Shaping a nanobody against a Ruegeria helix-turn-helix protein

The target is a helix-turn-helix domain-containing protein from Ruegeria sp., possibly just one domain of it.

Target sequence: MSLRDLLPLSLREVADHAGAHIACAVALEFGGTVWRVPSHKTHPDAVRLRDLVGEAPVITLTLTLGGHSLDVPLARRAVVRWLAERGMGTTAIAARLHMTRSTVRRYMREGRG

Starting nanobody: QVQLVETGGGLVQAGGSLRLSCAASGNRIRIRAVGWFRQAPGKQRELVAAIFENEDTDYADSVKGRFTISRDNTKGSVYLQMNSLKPEDTAVYYCAAHFKHRAGGPSNYWGRGTQVTVSS

A model of the two together, with the target as the first chain:
């Protein structure tokens, strides 16, 4: 199951335009908020995303969805999988996402299907 | 209904040049940002160059020094000048643009693409 397929529908639009990695980064940084997509690469939120996923996906996001407001879901299943793919261990993921280690392990098993 | 149209693609020998143009059909609305993307067969689409409303530009590392993005605000067109072309530049090139024209809705559009083929 791909990262895109784990994303809630509202973030699949982000993934389809700018990639699943930046969609997961948006969920990680802005999940649980109503978030205005940056219109320019110099916006503080764009800079924060660039540090996570590189400049090209951020420029793509600003070109395709800049100025839109999104209700950003937590997307924990997708974010757990994404952080694990980046080499983050179960304990660190649990701490970062305020989850239990057992829930993180469960999500990693579900995302494998 | 806004449509972006790319022109200027074609077949060129390595070391040659092409100039791509991107224009919105029947519009004179303000372009806020435009990017050129390319996709080779079997590969993911990648950003090549972008130009923003404040004239800032960005380029992929693989094209820096060879490609120049520019715009003509009088015509409302955006151009990609591609010099010193290499076979690895072979791809379908797309423009994507963010316009301010529709209240409350998406204002982002993609062109249909133009083929660039660089022979050795």
């Amino acid at each position: 199951m791909s990262l895109r397929d784990l994303l809630p529908l509202s973030l699949r639009e982000v993934a389809d335009h700018a990639g699943a990695h930046i969609a997961c980064a948006v969920a990680l940084e802005f999940g649980g908020t109503v978030w205005r997509v940056p219109s320019h690469k110099t916006h503080p939120d764009a800079v924060r995303l660039r540090d996570l996923v590189g400049e090209a996906p951020v420029i793509t996001l600003t070109l395709t969805l800049g100025g839109h407001s999104l209700d950003v879901p937590l997307a924990r299943r997708a974010v757990v999988r994404w952080l694990a793919e980046r080499g983050m261990g179960t304990t660190a993921i649990a701490a970062r996402l305020h989850m239990t280690r057992s829930t993180v392990r469960r999500y990693m098993r579900e995302g494998r299907g | 209904q806004v449509q972006l149209v790319e022109t200027g693609g074609g077949l060129v020998q390595a070391g040659g040049s092409l100039r791509l143009s991107c224009a919105a059909s029947g519009n004179r609305i303000r372009i806020r940002a435009v990017g050129w993307f390319r996709q080779a067969p079997g590969k993911q689409r990648e950003l090549v160059a972008a130009i923003f409303e404040n004239e800032d530009t960005d380029y992929a590392d693989s094209v820096k020094g060879r490609f120049t993005i520019s715009r003509d605000n009088t015509k409302g067109s955006v151009y990609l000048q591609m010099n010193s072309l290499k076979p690895e530049d072979t791809a379908v090139y797309y423009c994507a643009a963010h316009f301010k024209h529709r209240a409350g809705g998406p204002s982002n559009y993609w062109g249909r693409g133009t083929q660039v083929t660089v022979s050795s």

The site centres on a helical stretch of the target from Glu55 to Thr64, with the Ser39 to Thr42 loop, Gly66, Gly67, Asp16 and His17 nearby. Numbering is sequential along each chain, not an antibody scheme, and residues are the binder's unless marked as the target's. Every structure and outcome here is computed and would take experiments to confirm.

At the start, framework residues Phe37, Leu47 and Trp110 rest on the target helix. CDR2 reaches toward the target's His40 and Lys41, and CDR3 covers the helix's end.

Would valine in place of Ala33, with leucine in place of Ala97, give a better binder? No, a worse one is predicted. Both alanines only graze target Leu63, and the mutant has no reliable pose to show which substitution is responsible.

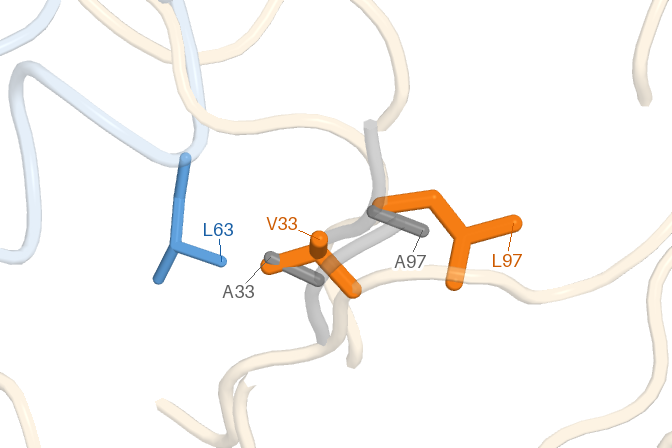
Valine at 33 and leucine at 97 on the earlier pose near target Leu63, with old side chains gray, new ones orange and target residues blue. Each close-up shows one of several predicted models, with close polar atoms joined by dashes; the text goes by what most predictions agree on, which may be fewer bonds.

Would alanine in place of Val34, serine in place of Asp56 and serine in place of His98 mature affinity? Yes, by prediction, and this becomes the running best. Ser56 gains a hydrogen bond to target His40. Ser98 bonds to the backbone of target Leu63, where histidine bonded to that of Gly66, and Asn108 loses its own bond to Leu63. Phe52 spreads onto target Thr62 and Leu63. The three substitutions share the credit.

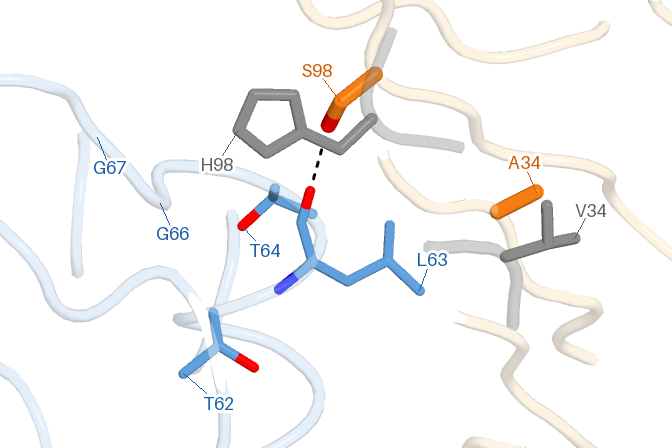
Serine at 98 and alanine at 34, with target Thr62 to Thr64, Gly66 and Gly67.

With leucine in place of Ser98, is binding predicted to drop? Yes. Leucine rests on target Ser39 but lacks a hydroxyl to bond to the Leu63 backbone. The pose shifts, separating Phe52 from target Thr62 and Leu63 and breaking the Ser56 bond. In this setting, the new contacts apparently fail to repay those losses.

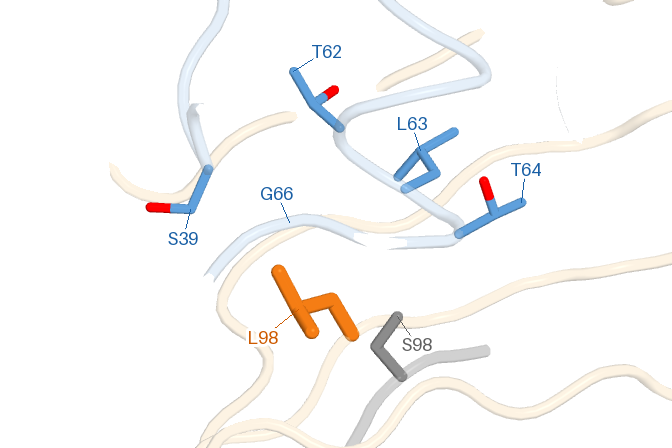
Leucine at 98, with target Ser39, Thr62 to Thr64 and Gly66.

Is leucine in place of Arg32, with valine in place of Ala50, a gain or a loss? Seemingly a large loss, with no dependable pose predicted. Leucine cannot reproduce arginine's hydrogen bond to the target's Leu63 backbone, and valine may crowd the space beside target Ile59 and Leu63.

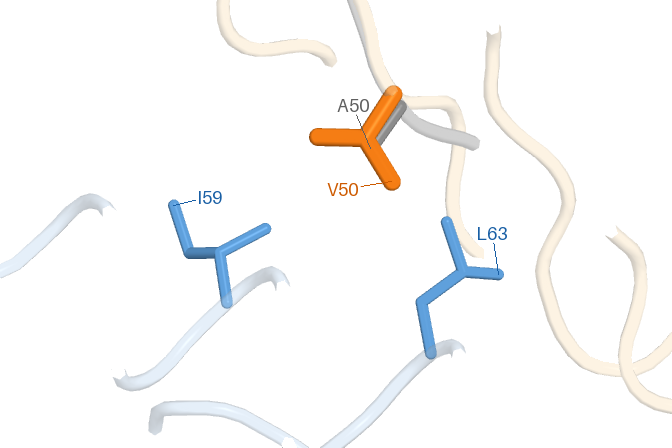
Valine at 50, with target Ile59 and Leu63.

Is the effect of leucine in place of Asn108 positive, negative or null? Strongly negative in the prediction. Asparagine lies against target Thr64, and the mutant finds no convincing pose. A polar side chain may suit the exposed backbone at the helix's end, though that lone contact hardly explains so large a fall.

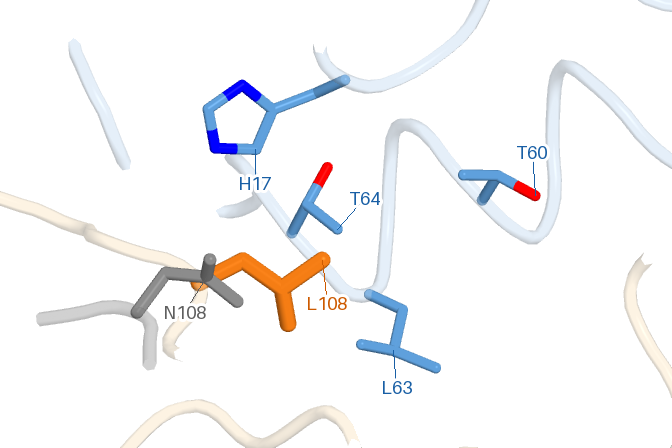
Leucine at 108 on the earlier pose, with target His17, Thr60, Leu63 and Thr64.

Is a mutant with asparagine in place of Arg32, glutamate in place of Ala50 and arginine in place of Phe52 an upgrade or a downgrade? A steep predicted downgrade, with no trustworthy pose. Phe52 had covered target His40, Ile59, Thr62 and Leu63, and two new charges probably suit this largely nonpolar patch poorly.

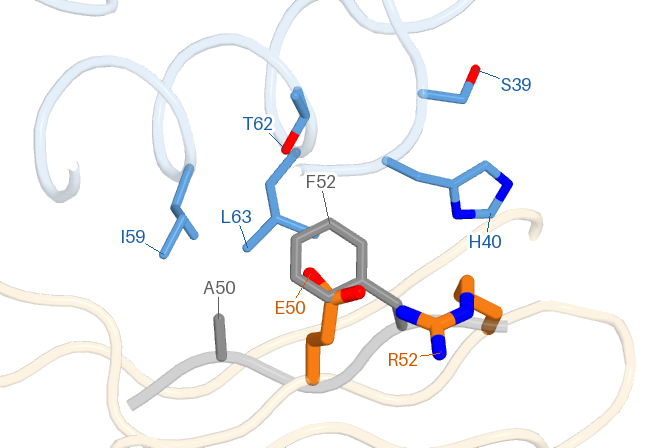
Arginine at 52 and glutamate at 50, with target His40, Ile59, Thr62 and Leu63.

Would lysine in place of Arg32, tryptophan in place of Ala34 and valine in place of Asp58 improve the binder? No, it is predicted to be far worse. Lys32 bonds to target Ser39 instead of Leu63, Trp34 adds little contact, and Val58 meets target Glu55 but gives up the salt bridge to Lys41. The pose moves, costing Phe52 and Ser56 contacts too.

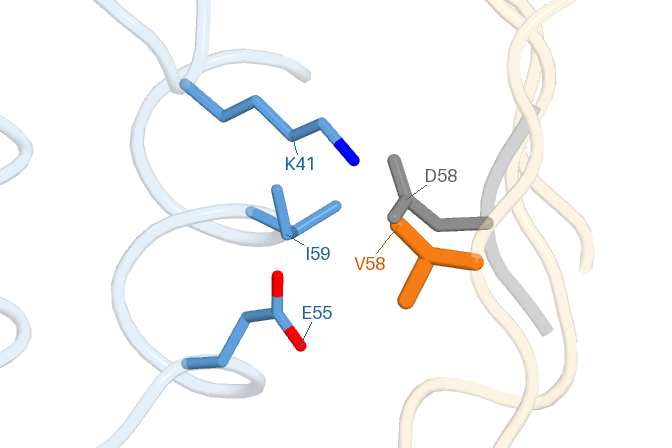
Valine at 58, with target Lys41, Glu55 and Ile59.

Would tyrosine in place of Asp58 count as affinity maturation? Yes, predicted affinity rises, making this the running best. Aspartate paired with target Lys41 but sat near the like-charged Glu55. Tyrosine lies across target Glu55, Ala56 and Ile59, so broad packing without repulsion seems to outweigh the salt bridge. Asn108 regains its bond to the target's Leu63 backbone, while Ser56 loses its bond and Phe52 trades target Thr62 and Leu63 for Lys41.

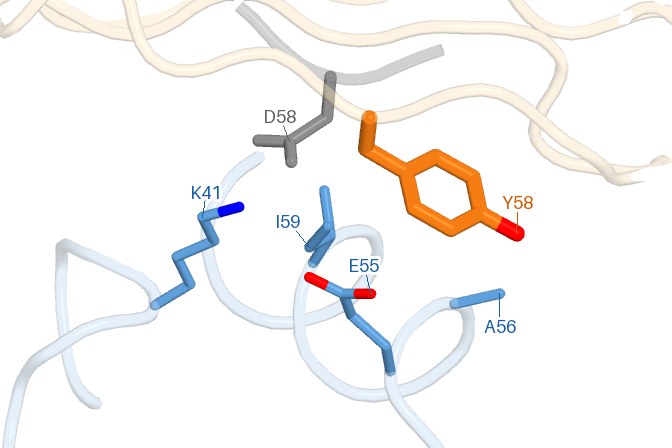
Tyrosine at 58, with target Lys41, Glu55, Ala56 and Ile59.

Given isoleucine in place of Ala33 and leucine in place of Pro106, should binding drop? No, it is predicted to stay level, so neither is kept. Ile33 packs against target Thr62 and Leu63 and Arg32 gains backbone bonds, but target His68 loses its contact with position 106, and His40 its contact with Phe52. These may cancel out.

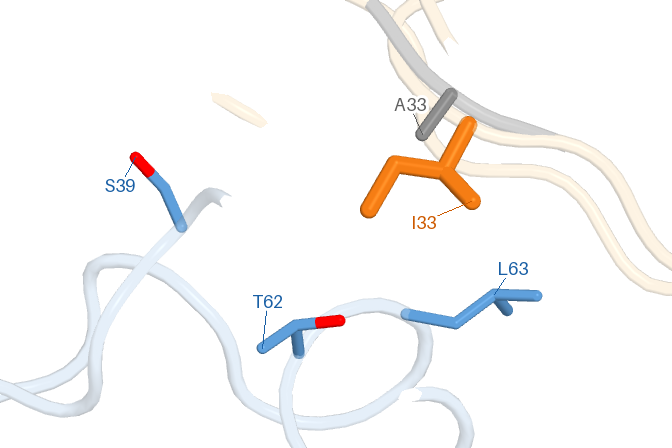
Isoleucine at 33, with target Ser39, Thr62 and Leu63.

Does binding gain or lose from tyrosine in place of Ser98 and serine in place of Asn108? It loses, by prediction. Ser108 preserves asparagine's contacts with target Leu63 and Thr64. Tyr98 reaches target Ser39 as Arg32 loses its packing there, suggesting competition for space, and Arg45 loses its bond to the target's His17 backbone.

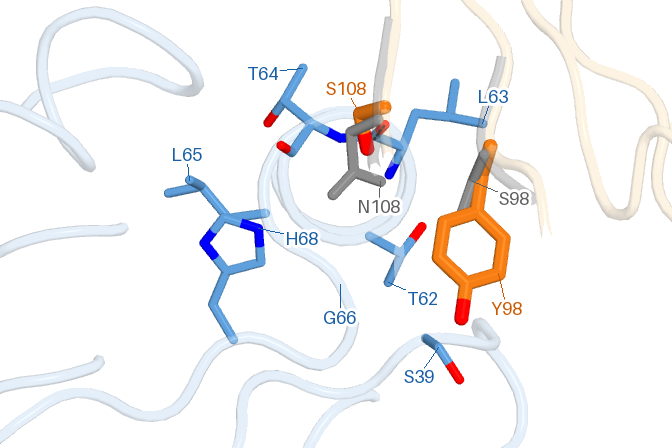
Serine at 108 and tyrosine at 98, with target Ser39 and Thr62 to Gly66.

What effect do proline in place of Asn54 and tyrosine in place of Ala97 have on affinity? The computed effect is about null, and the running best stands. Neither position engages the target much before or after. Ser56 gains a bond to target Lys41, while Arg32 and Arg45 each lose a contact.

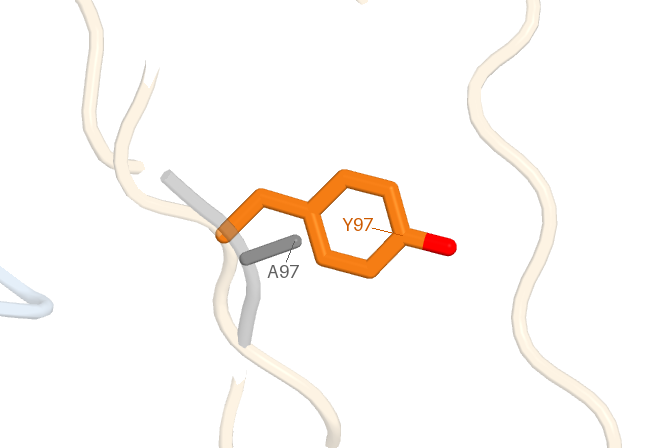
Tyrosine at 97, with no target residue close enough to draw.

Is leucine in place of Ser98, with isoleucine in place of Pro106, an upgrade or a downgrade? A predicted upgrade, and the new running best. Where serine now only brushed target Thr62, leucine nestles among Ser39, Thr62, Leu63 and Gly66. Ile106 leaves target His68 and makes only light contacts. Leucine lost earlier, but here it has no serine hydrogen bond to sacrifice. Tyr58, Ile106 or both may account for the reversal.

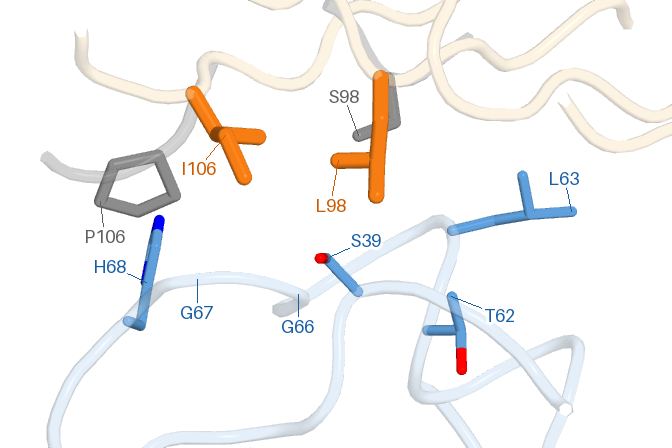
Leucine at 98 and isoleucine at 106, with target Ser39, Thr62, Leu63 and Gly66 to His68.

Would valine in place of Ala50 and phenylalanine in place of Leu98 make a better binder? No, a much worse one is expected. The nanobody adopts a different pose, with Phe98 keeping only target Leu63 and Val50 skimming Thr60. Either larger side chain may be too bulky.

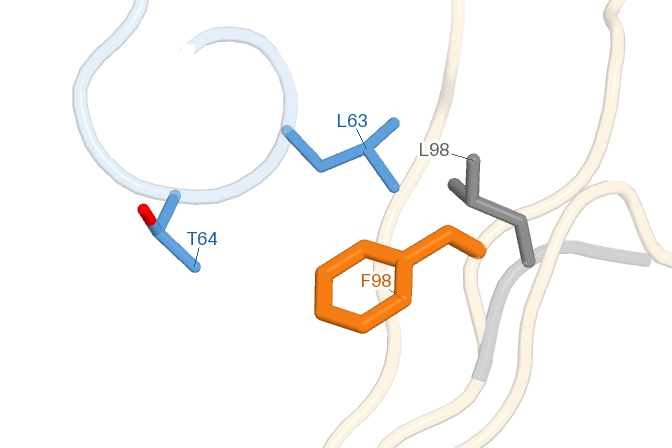
Phenylalanine at 98, with the old binder laid onto the new pose beside target Leu63 and Thr64.

Would aspartate in place of Glu53 and serine in place of His101 mature affinity? Yes, the prediction improves, and both join the running best. Glutamate scarcely met target His40, whereas the shorter aspartate hydrogen-bonds to it, and Ile106 settles onto target Ser39. Position 101 has no lasting target contact either way, so Asp53 is the likelier contributor, though it is not tested alone.

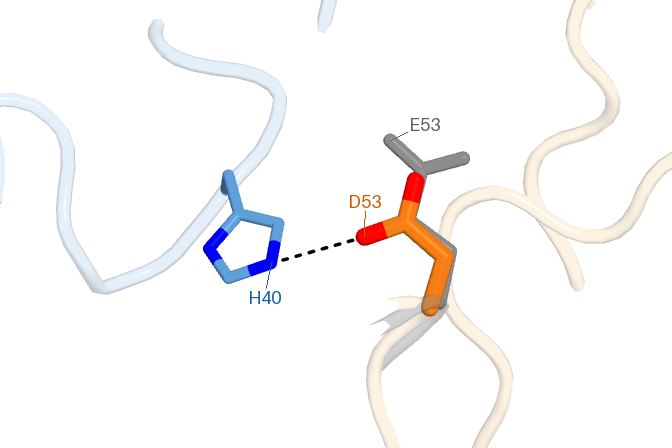
Aspartate at 53, with target His40.

With methionine in place of Phe52 and tryptophan in place of Tyr58, is binding expected to fall? Yes. Tryptophan covers the same target residues as tyrosine, but methionine misses target His40, perhaps for want of a flat ring. Hydrogen bonds from Arg32 to target Ser39 and from the Thr57 backbone to target Lys41 also disappear.

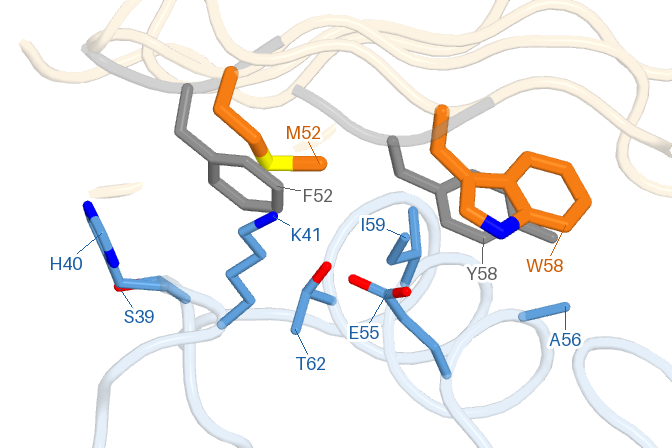
Methionine at 52 and tryptophan at 58, with target Ser39 to Lys41, Glu55, Ala56 and Ile59.

Are leucine in place of Arg32 and phenylalanine in place of Leu98 a gain or a loss together? A heavy predicted loss. Arginine bonded to target Ser39 and lay against His40, while leucine holds neither. Phe98 leaves target Thr62 and Leu63 for Gly66, and Asp53 loses its bond, so the hold on the target loop appears to loosen.

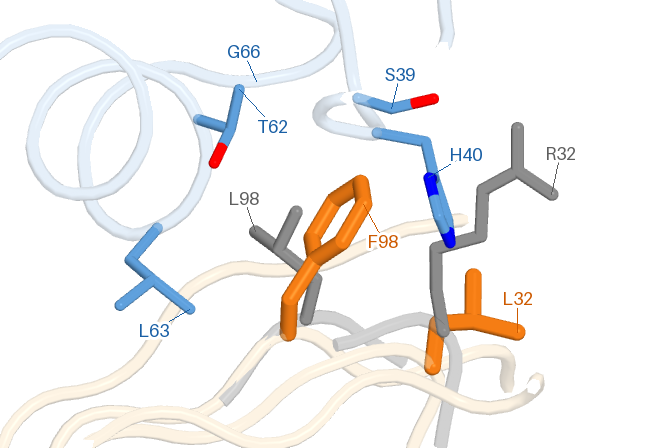
Phenylalanine at 98 and leucine at 32, with target Ser39, His40, Thr62, Leu63 and Gly66.

Is the effect of serine in place of Phe52 and lysine in place of Tyr58 positive or negative? Sharply negative by computation, with no credible pose. Both rings that covered target Ile59 are gone, and small or charged replacements probably cannot supply that surface.

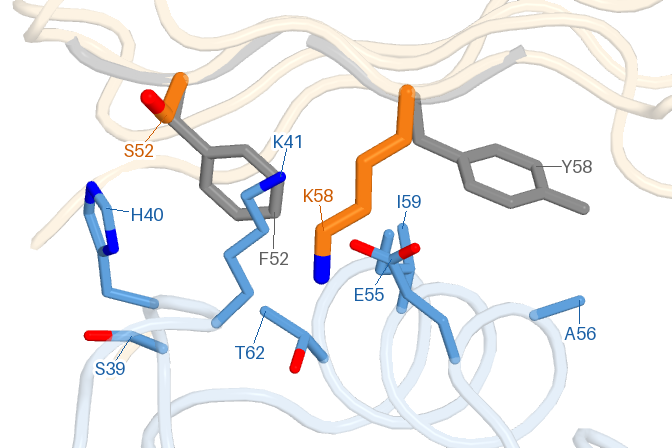
Lysine at 58 and serine at 52 on the earlier pose, with target His40, Lys41, Glu55, Ala56 and Ile59.

The best design overall carries Ala34, Asp53, Ser56, Tyr58, Leu98, Ser101 and Ile106. It is predicted to bind far better than the start, with a confidently modelled interface.

Final nanobody: QVQLVETGGGLVQAGGSLRLSCAASGNRIRIRAAGWFRQAPGKQRELVAAIFDNESTYYADSVKGRFTISRDNTKGSVYLQMNSLKPEDTAVYYCAALFKSRAGGISNYWGRGTQVTVSS

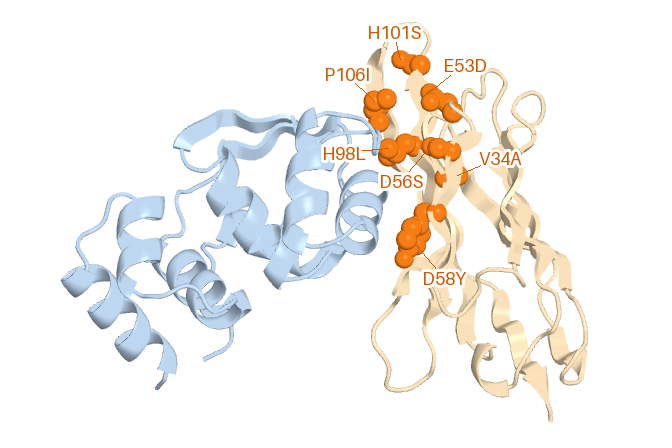
The final complex, with the target pale blue, the binder pale orange and side chains that differ from the start as orange spheres.

The predictions favor nonpolar cover along the target helix: Phe37 on its Thr60 and Leu63, Leu47 on Ala56 and Ile59, Trp110 on Thr64, and the rings of Phe52 and Tyr58 around Ile59. Leucine at 98 suits the hollow by target Ser39, Thr62 and Leu63, at least alongside Tyr58 and Ile106. At the edges they favor hydrogen bonds, from Arg32 to target Ser39, Asp53 to His40, the Thr57 backbone to Lys41, and Arg45 and Asn108 to the backbones of His17 and Leu63.

They disfavor leucine at 108, and aspartate at 58 relative to tyrosine. Every mutant that replaces Arg32 or Phe52, enlarges Ala50 or puts an aromatic ring in place of serine or leucine at 98 also fares worse, although each carries other substitutions, so those warnings are less certain.